# Reshaping a minibinder against a lactose/cellobiose transporter subunit

The target is PTS subunit IIA from Bombilactobacillus bombi: MNDKLVSIAMNIILHAGDARKLISEAGDNIANLQLNKAEKKLQSAHESILLAHKAQTNLLQKEANGENIPYSILFNHAQDTLMATTTEFNCTKQLIKLVKTFIKNKQEEDIK

The starting binder has 72 residues: MSELQKAALRALENQDADAFIAAFEEHGINPADIGVPDKEMEYVVEFAKNLSPSKKKRAAMRFADFMEPINQ

Here is the predicted structure of the unmutated complex.
């Protein structure tokens, strides 16, 4: 067993979990049309995603150098969680963009 | 905190890997069903051993959320 691999997985889980909470809160902000708050939450979520990626940088360098990296189910699930979190982040960014466009178009219609 | 998060935290505070595994099983989350061996659950407890109380709480919460829902 590789206790270092589980430690890396836990750091990924911690940081991705923080990001997912912030992304969920940004979604709540969007639902209430609080787009500035949503953007600030997404900015913080992005920082957490970067920390999660940083947690595994040394391991990825070892793998690129041809070192044998033991398999860990927990680490594999942690990586999947990080990828899912990144997708949630990107989708939520697109939602903000879409809502801003709808608000802008409606405001231009009302002025006419 | 959820009841799972509280039980997980208590197990981490006590450095009790058996209690940690049992906390998840009692909440319908069998680590073996998702392929996580008991040894990796033991390493999570070891990871948390020297964390500050606030980090231990955060680790318990994030790990419990990571293990839930059933398809995680």
């Amino acid at each position: 067993m590789n206790d270092k691999l589980v430690s890396i997985a836990m750091n990924i889980i911690l940081h991705a979990g923080d990001a997912r909470k912030l992304i969920s809160e940004a979604g709540d902000n969007i639902a209430n049309l609080q787009l500035n708050k949503a953007e600030k939450k997404l900015q913080s979520a992005h920082e957490s995603i970067l920390l999660a990626h940083k947690a595994q940088t040394n391991l990825l360098q070892k793998e690129a150098n041809g070192e044998n990296i033991p398999y860990s189910i927990l680490f594999n699930h942690a990586q999947d969680t990080l990828m899912a979190t990144t997708t949630e982040f990107n989708c939520t960014k697109q939602l903000i963009k879409l809502v801003k466009t709808f608000i802008k178009n409606k405001q231009e219609e009302d002025i006419k | 905190m959820s009841e799972l998060q509280k039980a997980a935290l208590r197990a981490l505070e006590n450095q009790d890997a058996d209690a940690f595994i049992a906390a998840f099983e009692e909440h319908g989350i069998n680590p073996a069903d998702i392929g996580v061996p008991d040894k990796e659950m033991e390493y999570v407890v070891e990871f948390a051993k020297n964390l500050s109380p606030s980090k231990k709480k955060r680790a318990a919460m994030r790990f419990a959320d990571f293990m839930e829902p059933i398809n995680q």

The site is largely helical. The target's Val6, Met10, Ile13, Leu14 and Leu74 form a nonpolar patch, bordered by Asn2, Asp3, Asp18 and His77, and the binder covers it mainly with helices 3 and 4. All structures and binding outcomes here are computed, not measured. Each variant is compared with the working design, the best so far.

## Helices 3 and 4

The first variant has phenylalanine in place of the binder's Met41 and alanine in place of Ile70. Predicted binding is stronger, and this becomes the working design. Neither position touches the target consistently, before or after, and binder Ile34 loses its backbone hydrogen bond to target His77, so the contacts leave the gain unexplained.

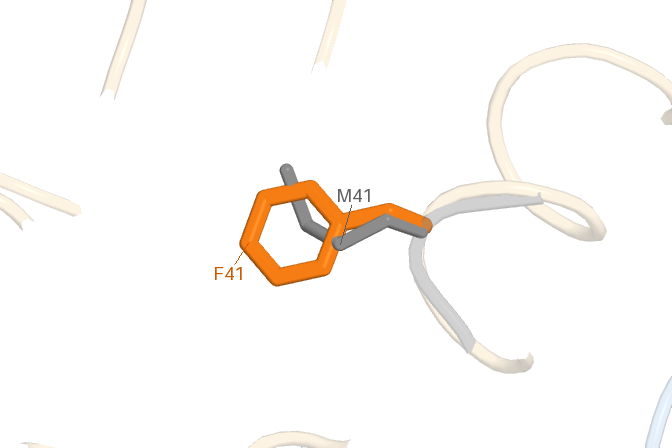
Phenylalanine in place of binder Met41, with the old side chain gray and the new one orange; target residues, blue in close-ups, are too distant to appear. In every panel, a dashed line is a polar contact in that particular model; the discussion ignores those that don't recur across predictions.

With phenylalanine in place of binder Arg58, asparagine in place of Arg62 and glutamate in place of Gln72, predicted binding is far weaker, and the variant is dropped. Both arginines had formed salt bridges with target Asp18. Phe58 instead meets the target's Ile13 and Gly17, while Asn62 hydrogen-bonds to its His77. Binder Lys55 takes up Asp18, but apparently cannot compensate.

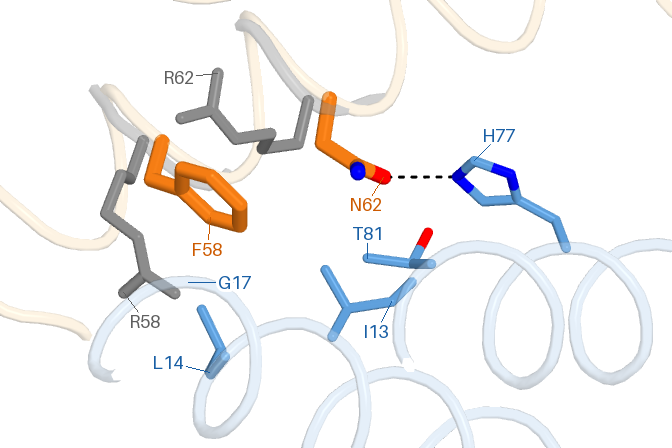
Asparagine and phenylalanine in place of binder Arg62 and Arg58, with the old binder laid onto the new pose, near target Ile13, Leu14, Gly17 and His77.

Tyrosine in place of binder Arg62, on its own, strengthens predicted binding and is kept. The salt bridge to target Asp18 becomes a hydrogen bond, and the ring lies against the target's Leu14 and Gly17. Glycine has no side chain, so it plausibly leaves room for a flat ring that still offers the aspartate a polar partner.

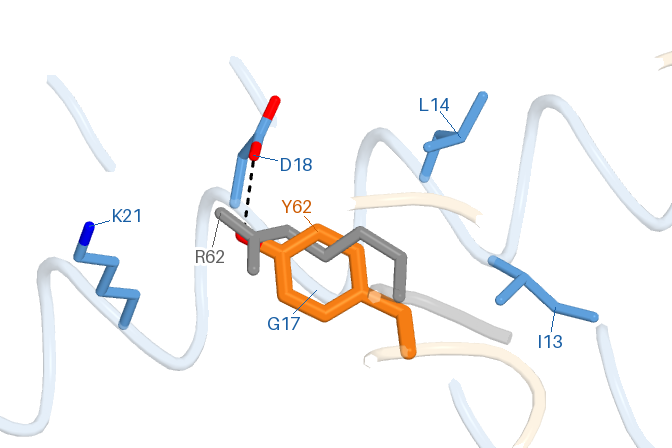
Tyrosine in place of binder Arg62, beside target Leu14, Gly17 and Asp18.

Isoleucine in place of binder Val44 weakens predicted binding, so valine stays. The longer side chain keeps target Met10 and also reaches Leu74, but binder Phe66 loses the target's Ile13, Ala78 and Thr81. Extra bulk here may disturb the fit of helix 4.

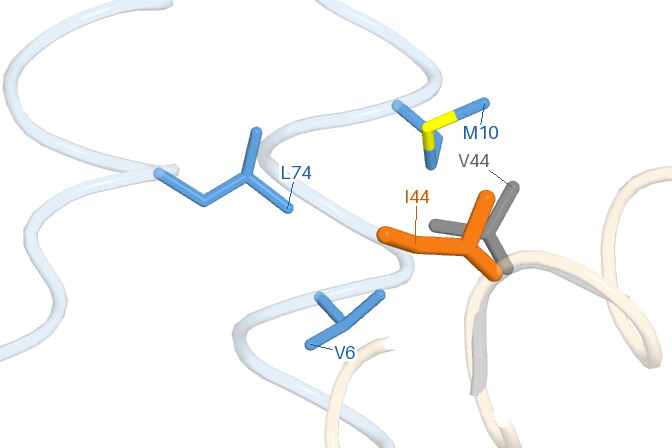
Isoleucine in place of binder Val44, among target Val6, Met10 and Leu74.

## The rim and the loop before helix 3

The next variant puts isoleucine in place of binder Val36, histidine in place of Tyr43 and glutamate in place of Pro69. Predicted binding is stronger, and all three are carried forward. Ile36 meets the target's Ile73 and Leu74, as valine did. His43 keeps tyrosine's contacts and adds a hydrogen bond to target Asn2, while Glu69 forms a salt bridge with target Arg20, which proline could not. Either polar link could help, though neither is tested alone.

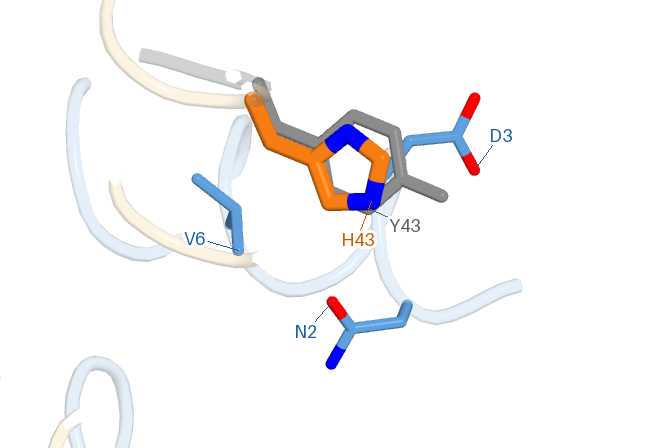
Histidine in place of binder Tyr43, next to target Asn2, Asp3 and Val6.

Serine in place of binder Glu40, together with tryptophan in place of His43, gives weaker predicted binding and is set aside. Glutamate had hydrogen-bonded to the target's Asn2, Ser72 and Leu74 backbone, whereas the short serine only grazes Val6 and Leu74. Tryptophan covers the same residues as histidine but loses the bond to Asn2. The thinner polar network may account for the decline.

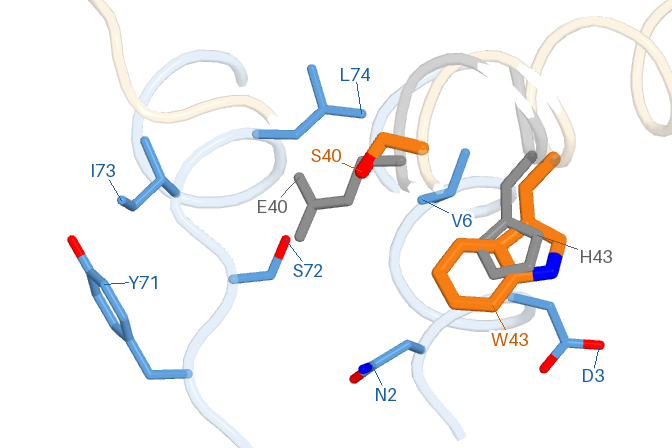
Tryptophan and serine in place of binder His43 and Glu40, near target Asn2, Val6, Ser72 and Leu74.

When phenylalanine is in place of binder Ile36, tyrosine in place of Phe47 and aspartate in place of Glu69, predicted binding weakens, and none is kept. Phe36 additionally reaches target His77, and Asp69 preserves the salt bridge. Tyr47 gains a hydrogen bond to target Asn11 but leaves Leu14, while the binder's Glu40 and His43 lose their bonds to target Asn2. Those losses may outweigh the gains.

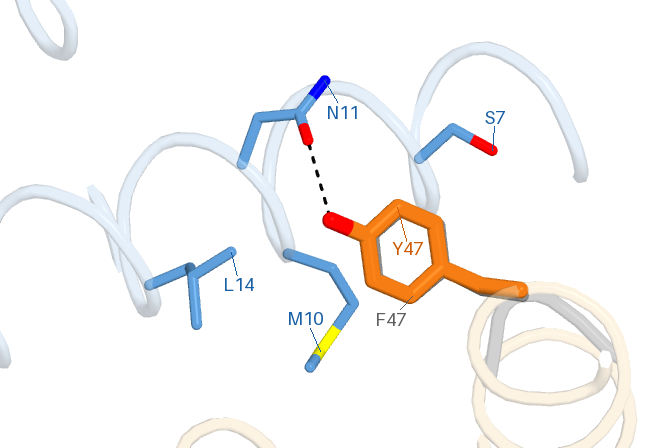
Tyrosine in place of binder Phe47, by target Ser7, Met10, Asn11 and Leu14.

Tyrosine in place of binder Gly35 leaves predicted binding about the same, and glycine stays. Either residue only brushes target Ile73, so the ring seems to find little to hold.

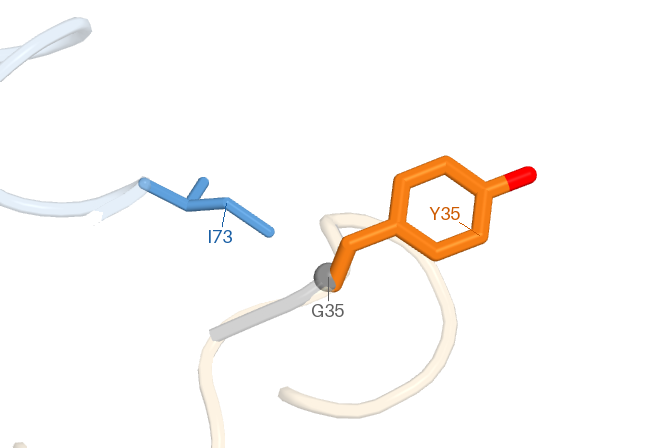
Tyrosine in place of binder Gly35, near target Ile73.

Another variant has leucine in place of binder Phe20, aspartate in place of Glu40 and isoleucine in place of Glu68. Its predicted binding is stronger, making it the working design. Positions 20 and 68 make no lasting contact with the target in either form. Asp40 rests against the target's Val6 and Leu74 without glutamate's hydrogen bonds, and binder His43 loses its bond to target Asn2. The contacts do not explain the gain, but they suggest these bonds are dispensable.

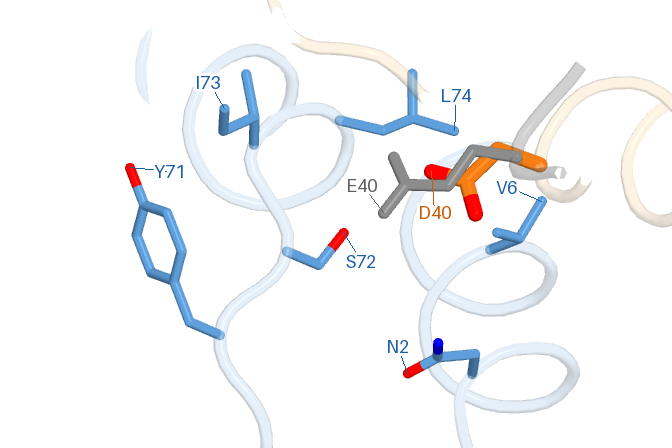
Aspartate in place of binder Glu40, near target Asn2, Val6, Ser72 and Leu74.

## Around the target's Met10, Leu14 and Asp18

Arginine in place of binder Lys55, lysine in place of Arg58 and leucine in place of Ala70 together leave predicted binding essentially unchanged, and are not adopted. Arg55 adds a salt bridge to target Asp18, Lys58 preserves the existing one, and Leu70 reaches target Ile73 as well as His77. The aspartate may already have all the partners it can use.

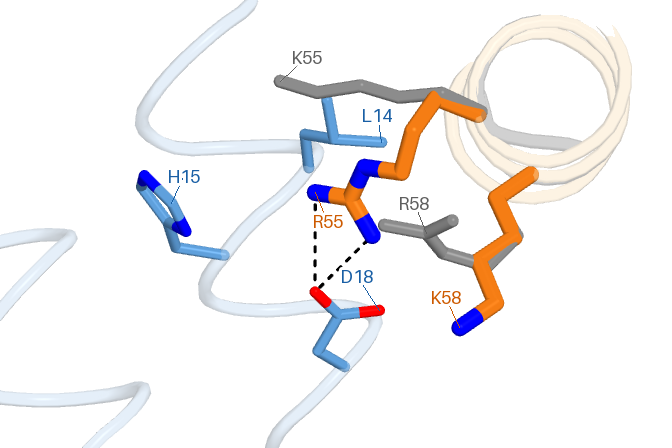
Arginine and lysine in place of binder Lys55 and Arg58, beside target Leu14 and Asp18.

With valine in place of binder Phe66, predicted binding holds about level, so phenylalanine remains. The ring had touched the target's Ile13, Leu74, His77 and Ala78, while valine meets Ile13 and Thr81. The binder's Tyr62 and Phe63 pick up Ile13 and Leu74 respectively, perhaps making up for the smaller side chain.

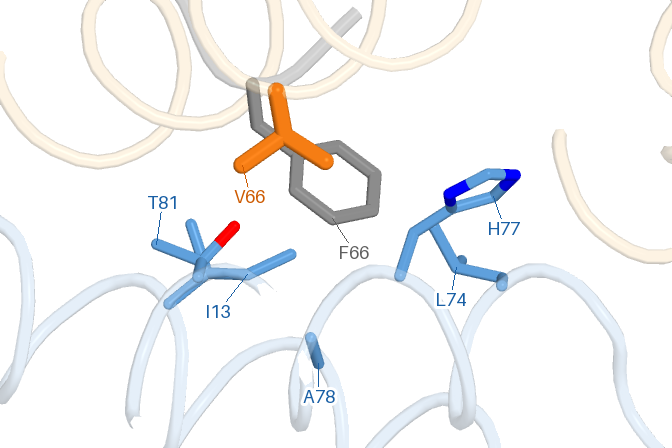
Valine in place of binder Phe66, among target Ile13, Leu74, His77, Ala78 and Thr81.

Tryptophan in place of binder Phe47, with lysine in place of Arg58, makes little difference to predicted binding, and the working design stands. Trp47 keeps the target's Ser7, Met10 and Asn11, hydrogen-bonds to Asn11 and reaches Leu14, which binder Lys55 lets go. Lys58 again pairs with target Asp18. Both substitutions seem tolerated.

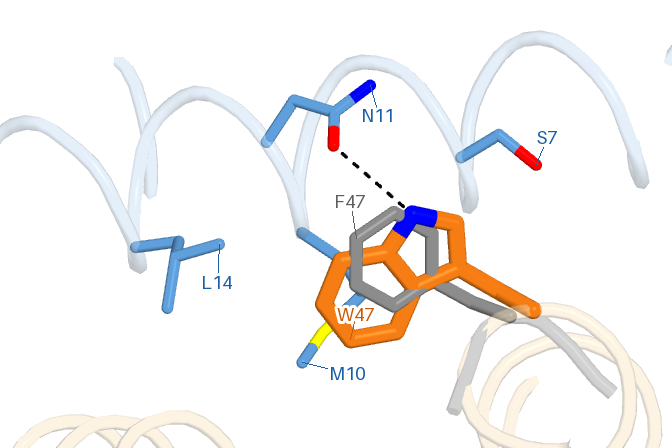
Tryptophan in place of binder Phe47, against target Ser7, Met10, Asn11 and Leu14.

Putting valine in place of binder Ile34, proline in place of Ala59 and alanine in place of Phe63 makes predicted binding far weaker, and the variant is discarded. Its position on the target is too uncertain to read new contacts. Ile34 and Ala59 had touched the target only lightly, while Phe63 lay against its Met10. Removing that ring could leave a cavity, and proline could disrupt helix 4, but the effects cannot be separated.

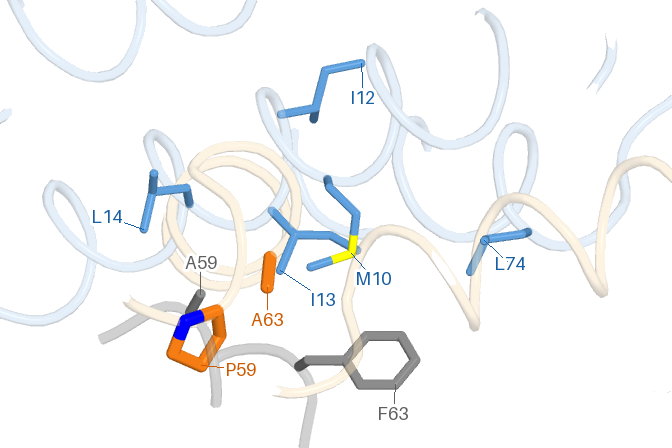
Alanine and proline in place of binder Phe63 and Ala59, laid onto the earlier design's pose, near target Met10, Ile13, Leu14 and Leu74.

## The nonpolar patch and its borders

For methionine in place of binder Ile36 and glutamate in place of both His43 and Lys55, predicted binding is weaker, and the variant is rejected. Met36 settles against target Leu74, which isoleucine only skimmed. However, Glu43 brings a negative charge near target Asp3, and Glu55 mostly loses lysine's contact with target Leu14. Repulsion is a plausible contributor.

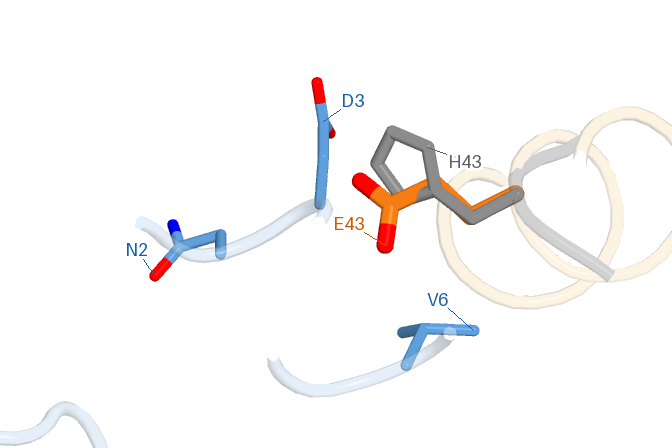
Glutamate in place of binder His43, next to target Asn2, Asp3 and Val6.

Glutamine in place of binder Phe47 and threonine in place of Phe66 weaken predicted binding, so both rings stay. Gln47 keeps the target's Ser7 and Met10 but loses Asn11. Thr66 hydrogen-bonds to target Thr81 while giving up Leu74 and Ala78. Since the similarly sized valine was tolerated at 66, polarity there or the lost ring at 47 is a likelier cause than size at 66.

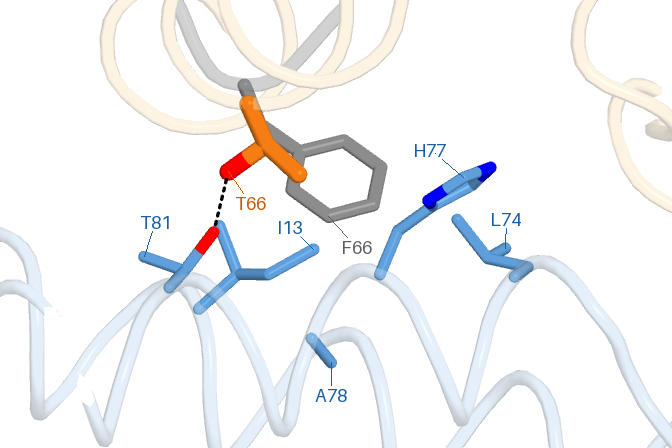
Threonine in place of binder Phe66, near target Ile13, Leu74, His77, Ala78 and Thr81.

Isoleucine in place of binder Ala59 yields weaker predicted binding and is not kept. It reaches the target's Met10 and Leu14, where alanine only grazed Leu14, but binder Tyr62 loses Leu14 and Gly17, and binder Arg58 meets them instead. The branched side chain may crowd the tyrosine out of a better position.

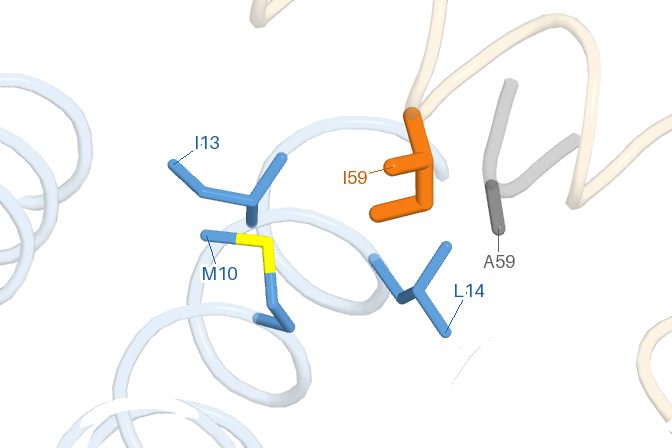
Isoleucine in place of binder Ala59, by target Met10, Ile13 and Leu14.

With alanine in place of binder Asp40 and histidine in place of Phe66, predicted binding is far weaker, and the working design is retained. Ala40 exchanges the target's Val6 and Leu74 for Tyr71. His66 gains a hydrogen bond to target Thr81 but also loses Leu74. Uncovering that leucine from both sides may be costly, though neither substitution is isolated.

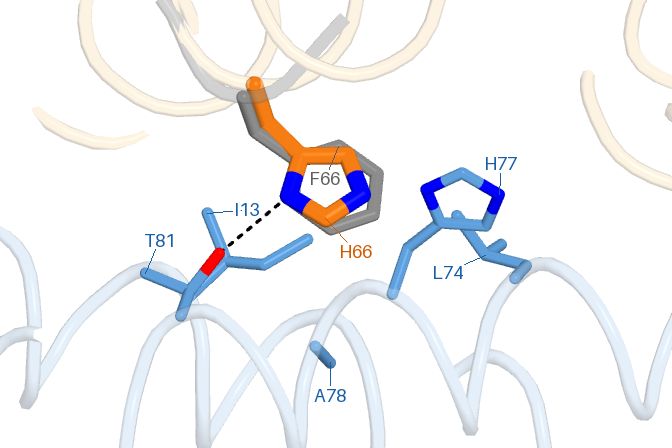
Histidine in place of binder Phe66, among target Ile13, Leu74, His77, Ala78 and Thr81.

## What this target wants from a binder

The best design overall carries Leu20, Ile36, Asp40, Phe41, His43, Tyr62, Ile68, Glu69 and Ala70. Its predicted binding is far stronger than the starting binder's, and its interface is modelled with confidence.

Its sequence is: MSELQKAALRALENQDADALIAAFEEHGINPADIGIPDKDFEHVVEFAKNLSPSKKKRAAMYFADFMIEANQ

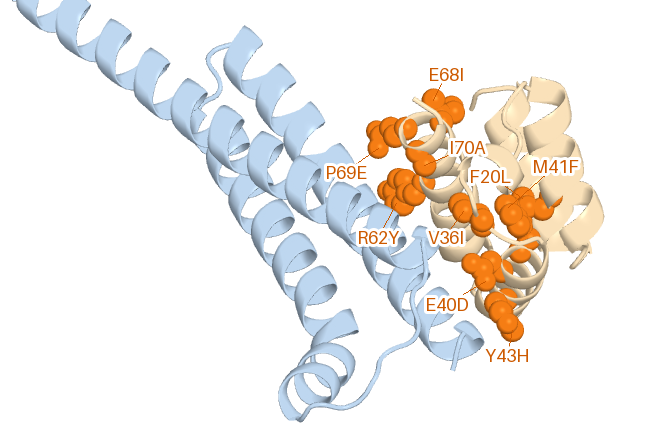
The whole final complex, with the target pale blue, the binder pale orange and side chains that differ from the start as orange spheres.

The predictions favor a nonpolar center, with the binder's Val44, Phe47 and Phe63 over target Met10, and Phe66 against target Ile13 and Leu74. Tryptophan appears acceptable at 47, as does valine at 66. Binder positions 44 and 59 do better as valine and alanine than as isoleucine, whose added contacts come with losses nearby.

Around that center, they favor tyrosine at binder position 62, over target Gly17 and hydrogen-bonded to Asp18, with arginine or lysine at 58 pairing with the same aspartate. Glu69 opposite target Arg20, and Asp40 and His43 beside target Val6, complete the rim, although each arrived with other substitutions.

The changes to avoid, mostly judged from combined substitutions, are removing both arginines that face target Asp18, placing an acid near target Asp3, putting proline at binder position 59, shrinking 40 to serine or alanine, and trading the central phenylalanines for alanine or polar residues.